Nanobody design against an Arm DNA-binding domain

The binder covers a surface where strands run alongside a helix in the target, an Arm DNA-binding domain-containing protein from Gammaproteobacteria. All structures and effects on binding described here are computed, not measured, and may be mistaken.

Target sequence: MMLLTELGIRRAKPKSSVYSLKDGKELSLRIEPRGGKLWHFRFYWQGKQQRISLGNYPDVGLLQARQRRDDARTLIANGIN

Starting nanobody: QVQLQESGGGLVQAGGSLRLSCAASGRTDNILTMGWFRQAPGTEREFVAAIRLSDGRTYYADSVKGRFTISIDKAKNTVYLQMNSLKPEDTAVYYCAAIEKIGATNFILYWGQGTQVTVSS

This is the structural model for those sequences.
């Protein structure tokens, strides 16, 4: 799976339906038809895929999103059973 | 949505103590965990401590075990970090974080704005 770049994120355009761009380690950027770009981290818990929101692009940039993904992983491992 | 407000930071001499607070407000009924991270200039943010709200179980980074204690007052939705035996290496901006469950498989991570802790030698 290819890693995202800031340039690639800036050039990603809304489509008629929602789609996502994937980065490594279960980080993704959800691109909504209205133009919103939302960071998500996915993980498995209790046999189900879970999703945690990390904030919106561009307020949260690519490097920040990767840090928030790692922080979320740590907090989940130490705070959610 | 959830708002987090840190307080209690400041300047303290090495060997001293400081108590940080993080008050959660807004939609607080489904907060599952709260915790503290810290970031010194030029470094990555690092985990400090967390508490699971359902049963009060606590978790600590190795670098702070035995010196820091996390606790909660559920009535006030406020988490505390008691920091004892402070070292210059503890100097950082301390950030409160919380995870809220908003659906069967959906969560939100919230961050406070941070409070500066400076430990002088």
């Amino acid at each position: 799976m290819m890693l995202l770049t800031e340039l690639g994120i800036r050039r990603a355009k809304p489509k008629s339906s929602v789609y996502s761009l994937k980065d490594g380690k279960e980080l993704s950027l959800r691109i909504e038809p209205r133009g919103g770009k939302l960071w998500h981290f996915r993980f498995y818990w209790q046999g189900k895929q879970q999703r945690i929101s990390l904030g919106n692009y561009p307020d949260v940039g690519l490097l920040q999103a990767r840090q928030r993904r790692d922080d979320a992983r740590t907090l989940i491992a130490n705070g959610i059973n | 949505q959830v708002q987090l407000q840190e307080s209690g930071g400041g300047l303290v001499q090495a060997g001293g103590s400081l108590r940080l607070s993080c008050a959660a407000s807004g939609r607080t009924d489904n907060i599952l965990t709260m915790g503290w991270f810290r970031q010194a200039p030029g470094t990555e943010r690092e985990f400090v401590a967390a508490i699971r709200l359902s049963d009060g179980r606590t978790y600590y980074a190795d670098s702070v075990k035995g010196r820091f204690t996390i606790s909660i007052d559920k009535a006030k939705n406020t988490v505390y970090l008691q920091m004892n035996s402070l070292k210059p290496e503890d100097t950082a901006v301390y950030y409160c974080a919380a995870i809220e469950k908003i659906g069967a498989t959906n969560f939100i991570l919230y961050w406070g704005q941070g409070t500066q802790v400076t430990v002088s030698s």

Residues are numbered sequentially along each chain, not by an antibody scheme. The binder's CDR3 pairs backbone to backbone with target Arg51 and Ser53, while its framework, CDR1 and CDR2 cover target Gln67 through Asn81. Every edit is made in the binder, on the current lead, which at first is the starting nanobody.

1. Problem: Arg52 in CDR2 rests against target Gly79 and Asn81. What does Arg52→Gly do? Solution: The edit is predicted to be neutral and is not kept. Glycine only grazes target Gly79, while binder Thr33 picks up target Ile80. The arginine seems to contribute little overall.

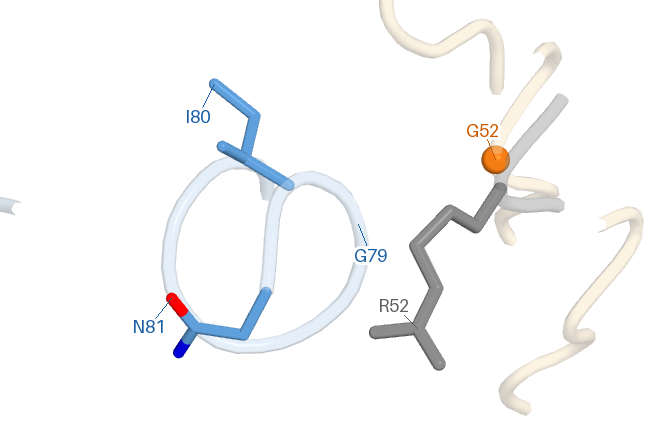
Arg52→Gly beside target Gly79, Ile80 and Asn81, with the old side chain in gray, the new in orange and target residues in blue. Here and below, any dashes link polar atoms that lie close in one sampled model; the description keeps to bonds found in a majority of the models.

2. Problem: Gly35 in CDR1 has no consistent contact with the target. How does Gly35→Arg fare? Solution: This design is expected to be a much weaker binder. The complex cannot be modelled with confidence, so contacts offer no explanation, though a long, charged side chain may simply not fit.

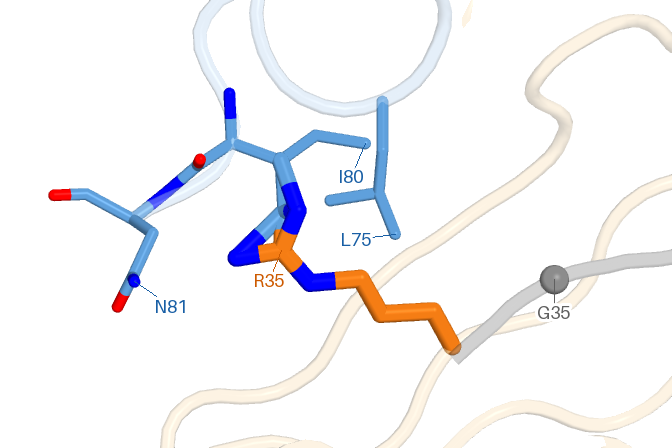
Gly35→Arg with target Leu75, Ile80 and Asn81.

3. Problem: Ile108 in CDR3 brushes target Ile52 and Ser53. What follows from Ile108→Val? Solution: The prediction is neutral, and the current lead stands. Valine sits against target Ser53, and the missing methyl group appears dispensable.

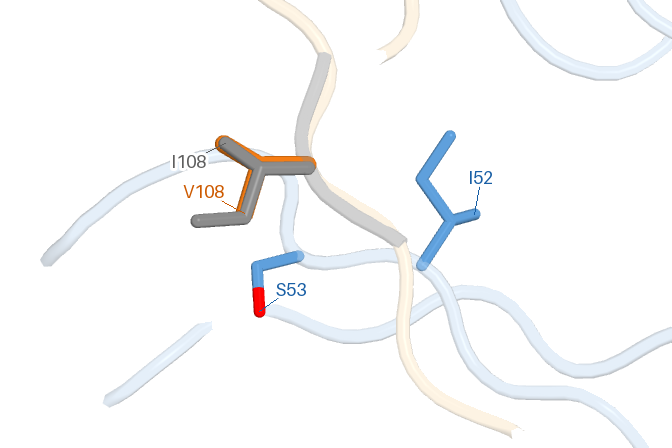
Ile108→Val with target Ile52 and Ser53.

4. Problem: Ala104 in CDR3 only just reaches target Gln50. Does Ala104→Val matter? Solution: Predicted binding is about the same, so alanine stays. Valine makes the same marginal contact, probably because this position lies at the rim of the interface.

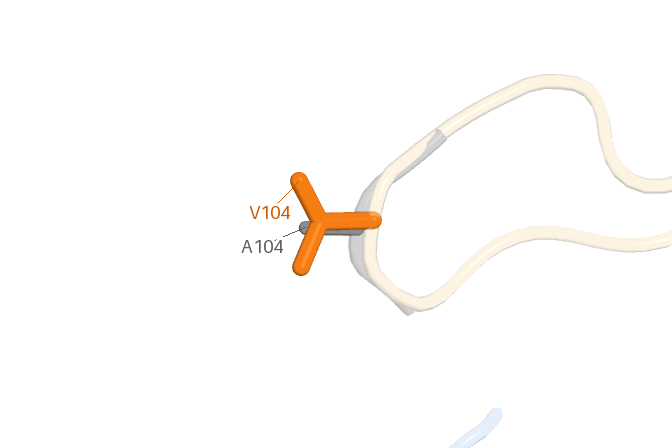
Ala104→Val, with no target residue close enough to be drawn.

5. Problem: Thr33 in CDR1 touches target Gly79, and binder Arg52 meets target Gly79 and Asn81. What about Thr33→Gly/Arg52→Gln? Solution: The pair is predicted to be deleterious. The glutamine lies against target Gly79 and Ile80, the glycine hardly reaches them, and binder Leu109 loses its backbone hydrogen bond to target Ser53. Since removing the arginine was tolerated, the lost threonine is a suspect, but neither edit is tested alone.

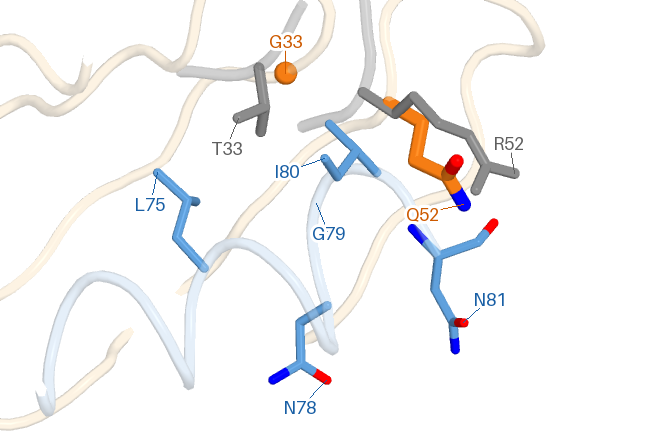
Thr33→Gly/Arg52→Gln with target Leu75, Asn78, Gly79, Ile80 and Asn81.

6. Problem: Thr105 in CDR3 leans on target Gln50 and shares a backbone hydrogen bond with target Arg51. What comes of Thr105→Asn? Solution: The edit is predicted to be beneficial, and this design becomes the current lead. Asparagine keeps both contacts and adds a hydrogen bond to target Gln50. Its amide can both donate and accept, which likely suits the glutamine opposite.

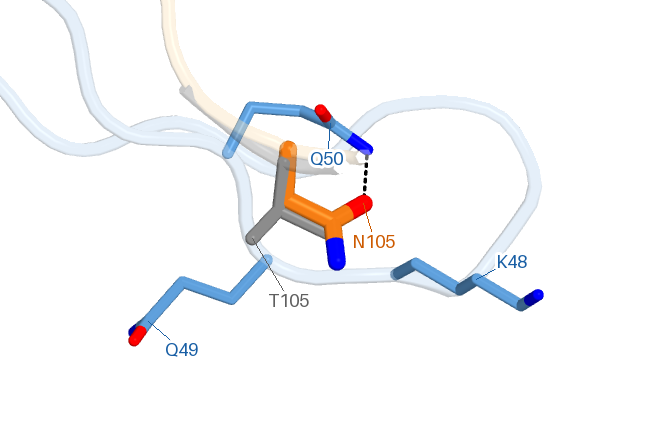
Thr105→Asn with target Lys48, Gln49 and Gln50.

7. Problem: Binder Asn105 now holds target Gln50 and the backbone of target Arg51. How does Asn105→Asp compare? Solution: A weaker binder is expected, so asparagine remains. Aspartate keeps the backbone bond but abandons target Gln50 for a salt bridge with target Lys48. That ion pair, probably exposed to water, seems not to repay the lost packing and hydrogen bond.

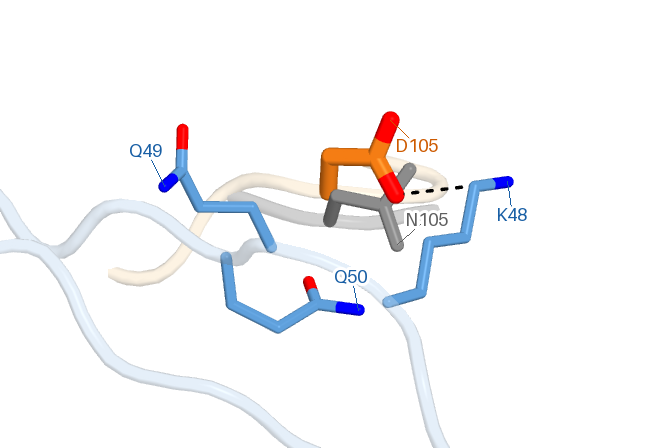
Asn105→Asp with target Lys48, Gln49 and Gln50.

8. Problem: Tyr59 in CDR2 lies against target Asn78 and hydrogen-bonds to its backbone, while Ile99 in CDR3 contacts target Ile52 and Leu75. What does Tyr59→Phe/Ile99→Pro do? Solution: Together they are predicted to be strongly deleterious. Phenylalanine loses the hydrogen bond, and proline trades target Ile52 for Ile76. Binder Leu109 lets go of target Ser53 and Leu54, and binder Trp111 of target Arg68, suggesting that CDR3 has shifted.

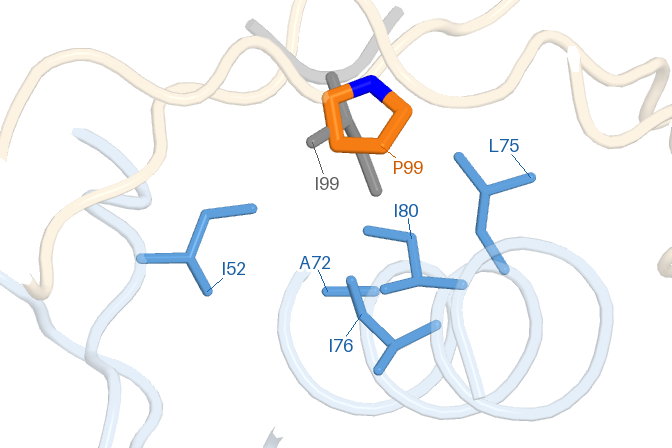
Ile99→Pro with target Ile52, Ala72, Leu75, Ile76 and Ile80.

9. Problem: Binder Tyr59 meets target Asn78 through packing and a hydrogen bond. What happens with Tyr59→Phe alone? Solution: It is predicted to be neutral and is not adopted. The ring still rests on target Asn78, so the hydroxyl looks optional. This points to proline as the main cause of the previous loss, perhaps by distorting the base of CDR3.

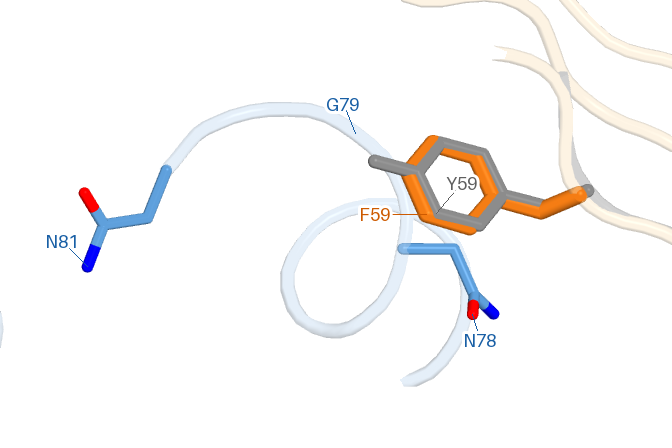
Tyr59→Phe with target Asn78, Gly79 and Asn81.

10. Problem: Binder Ile108 makes only glancing contact with target Ile52 and Ser53. What is the effect of Ile108→Trp? Solution: The design is expected to be a weaker binder. Tryptophan lies against target Ser53, as valine did, so the contacts do not explain the loss. Its bulk may be awkward beside the paired strands.

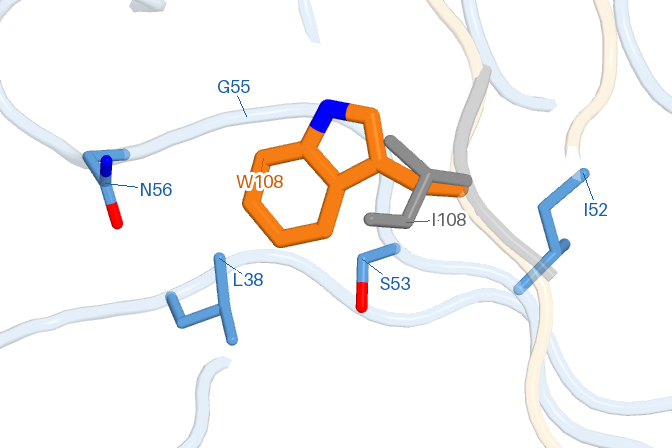
Ile108→Trp with target Leu38, Ile52, Ser53, Gly55 and Asn56.

11. Problem: Ala50 in CDR2 skims target Leu75. Leu109 in CDR3 nestles among target Ile52, Leu54 and Ala72 and bonds to the backbone of target Ser53. How does Ala50→Ile/Leu109→Arg fare? Solution: The combination is predicted to be deleterious. The binder docks differently, with the isoleucine against target Asn78 and the arginine hydrogen-bonded to that residue's backbone. A charge plausibly fits the leucine's hydrophobic site poorly, though either edit could contribute.

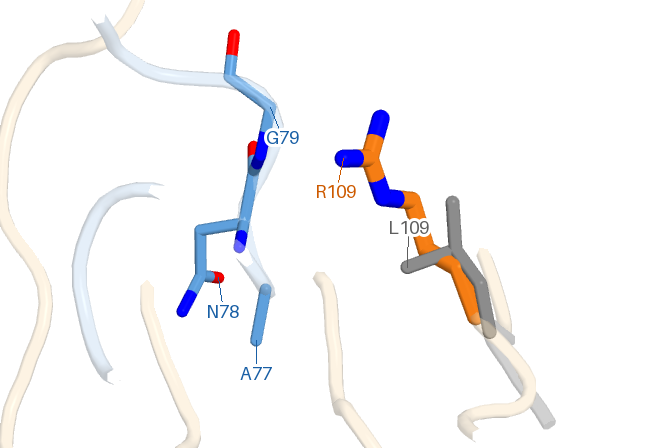
Leu109→Arg with target Ala77, Asn78 and Gly79, the old binder laid onto the new pose.

12. Problem: Binder Ala104 grazes target Gln50, and binder Leu109 contacts target Ile52, Ser53, Leu54 and Ala72. What results from Ala104→Leu/Leu109→Val? Solution: A far weaker binder is expected. The new leucine still only grazes target Gln50, while valine keeps just target Ile52 and loses the backbone bond to target Ser53. New hydrogen bonds elsewhere do not compensate. Valine's branching next to the backbone may disturb strand pairing, but its effect is not isolated.

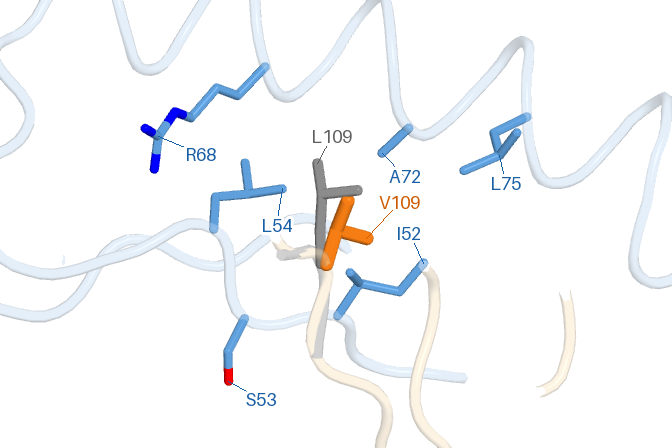
Leu109→Val with target Ile52, Ser53, Leu54, Arg68, Ala72 and Leu75.

13. Problem: In the current lead, binder Arg52 touches target Gly79 and hydrogen-bonds to the backbone of target Asn81. What does Arg52→Tyr change? Solution: Tyrosine is predicted to be beneficial and is carried forward with Asn105. It lies over target Asn78 and Gly79 and hydrogen-bonds to the backbone of target Leu75, while binder Arg57 gains a bond to the backbone of target Gly79. A flat ring with a polar tip seems to fit this helix end better than glycine or a flexible chain.

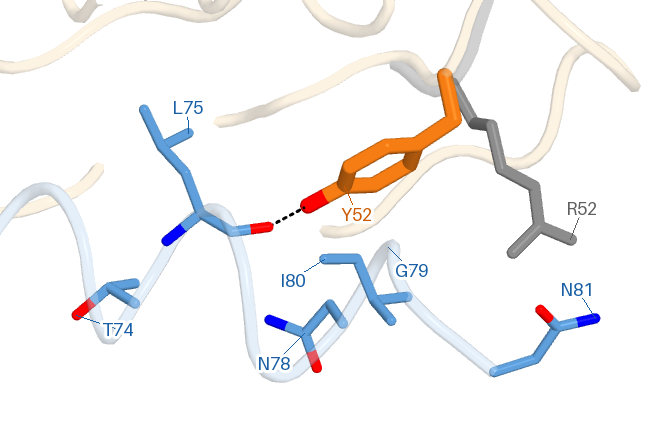
Arg52→Tyr with target Thr74, Leu75, Asn78, Gly79, Ile80 and Asn81.

14. Problem: Binder Thr33 now has no lasting target contact, and binder Leu109 touches target Leu54 and Arg68 while bonding to the backbone of target Ser53. What about Thr33→Val/Leu109→Ala? Solution: This design is expected to be a stronger binder and becomes the current lead. Valine makes a hydrophobic contact with target Leu75, and alanine keeps the backbone bond. Binder Trp111 gains target Leu54 and a hydrogen bond to target Asp71, perhaps using the vacated room, and binder Arg45 no longer sits near the like charge of target Arg68. The credit cannot be split between the edits.

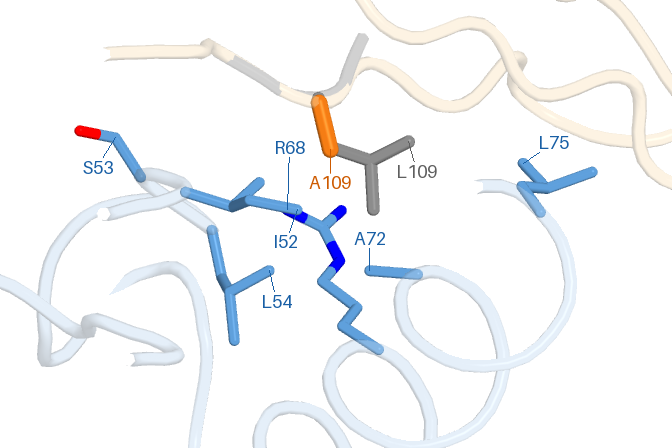
Leu109→Ala with target Ile52, Ser53, Leu54, Arg68, Ala72 and Leu75.

15. Problem: Binder Ile108 still skims target Ile52 and Ser53. How does Ile108→Thr compare? Solution: The effect is predicted to be neutral, and isoleucine stays. Threonine makes the same faint contacts, suggesting that this side chain need not be hydrophobic.

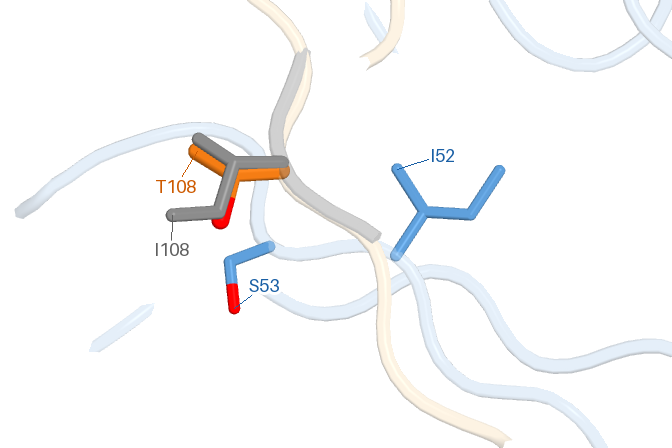
Ile108→Thr with target Ile52 and Ser53.

16. Problem: Binder Ile108 lies within the paired stretch of CDR3, lightly touching target Ile52 and Ser53. What does Ile108→Pro do? Solution: Proline is predicted to be deleterious. It only brushes target Ser53. Binder Asn105 loses its packing against target Gln50, and both it and binder Asn106 lose hydrogen bonds to target Arg51. The rigid ring probably bends the strand, and the contacts gained nearby do not make up for it.

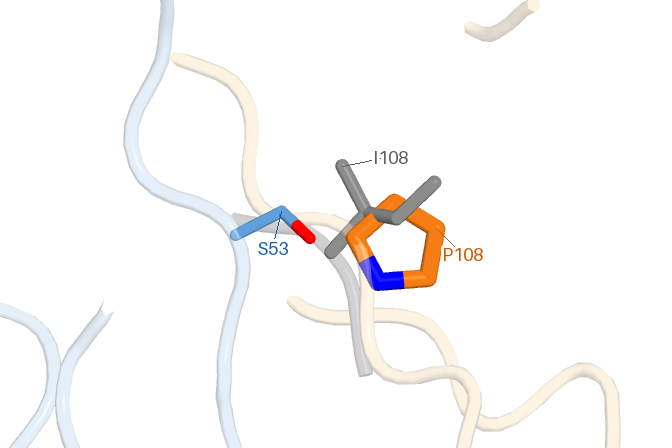
Ile108→Pro with target Ser53.

17. Problem: Binder Ala50 is just within reach of target Leu75. What comes of Ala50→Gln? Solution: The edit is predicted to be neutral and is left out. Glutamine presses against target Leu75, bonds to its backbone and hydrogen-bonds to target Asn78. The cost of ordering and desolvating a flexible polar side chain may cancel these gains.

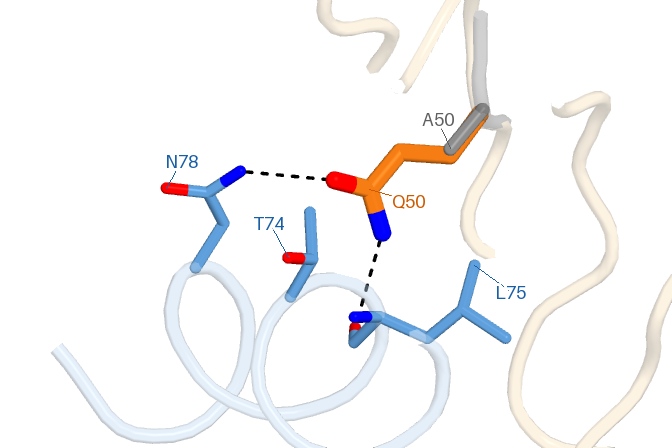
Ala50→Gln with target Thr74, Leu75 and Asn78.

18. Problem: Binder Tyr59 now rests on target Asn78 without a hydrogen bond. How does Tyr59→Phe fare in this setting? Solution: Predicted binding is essentially unchanged, and tyrosine is retained. Phenylalanine makes the same contact, again suggesting that the ring is enough.

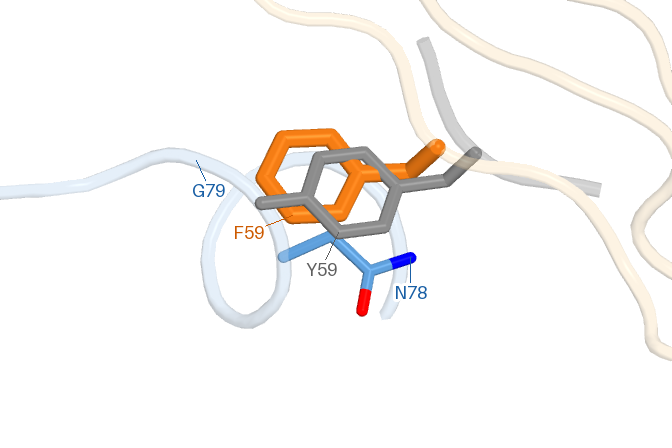
Tyr59→Phe with target Asn78 and Gly79.

19. Problem: Binder Ile108, now beside Ala109, grazes target Ile52 and Ser53. What does Ile108→Val do here? Solution: It is predicted to be neutral, leaving the current lead in place. Valine settles against target Ser53 as before, consistent with a position that asks little of a modest side chain.

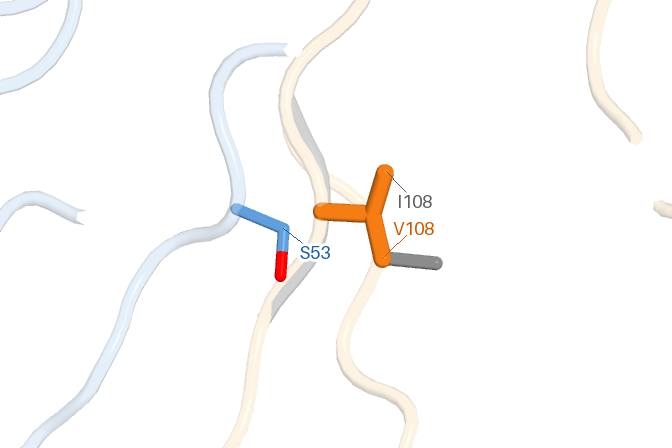
Ile108→Val with target Ser53.

The best overall is design 14, carrying Thr33→Val/Arg52→Tyr/Thr105→Asn/Leu109→Ala. Its interface is modelled with confidence, and it is expected to be a much stronger binder than the starting nanobody.

Final nanobody: QVQLQESGGGLVQAGGSLRLSCAASGRTDNILVMGWFRQAPGTEREFVAAIYLSDGRTYYADSVKGRFTISIDKAKNTVYLQMNSLKPEDTAVYYCAAIEKIGANNFIAYWGQGTQVTVSS

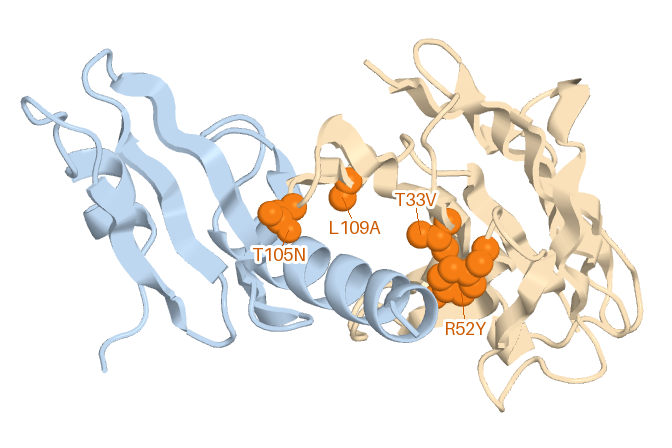
The final complex, with the target in pale blue, the binder in pale orange and side chains that differ from the start as orange spheres.

Along the target's strand, the predictions favor intact backbone pairing of binder Asn105, Phe107 and Ala109 with target Arg51 and Ser53. They prefer a neutral amide at binder position 105, facing target Gln50, and a modest side chain at 108. Alanine at binder position 109 is favored in combination with valine at 33.

Along the helix, the favored design surrounds target Leu75 with hydrophobic binder residues Val33, Phe37 and Ile99, and meets target Asp71 with binder Arg45 and Trp111, although the framework residues were never varied. At target Asn78 and Gly79, the predictions favor tyrosine at binder position 52 and accept either tyrosine or phenylalanine at 59.

In the binder, the predictions argue against arginine at 35, aspartate at 105, tryptophan or proline at 108, and very likely proline at 99. Glycine at 33 and arginine or valine at 109 are also suspect, though each appeared only alongside another edit.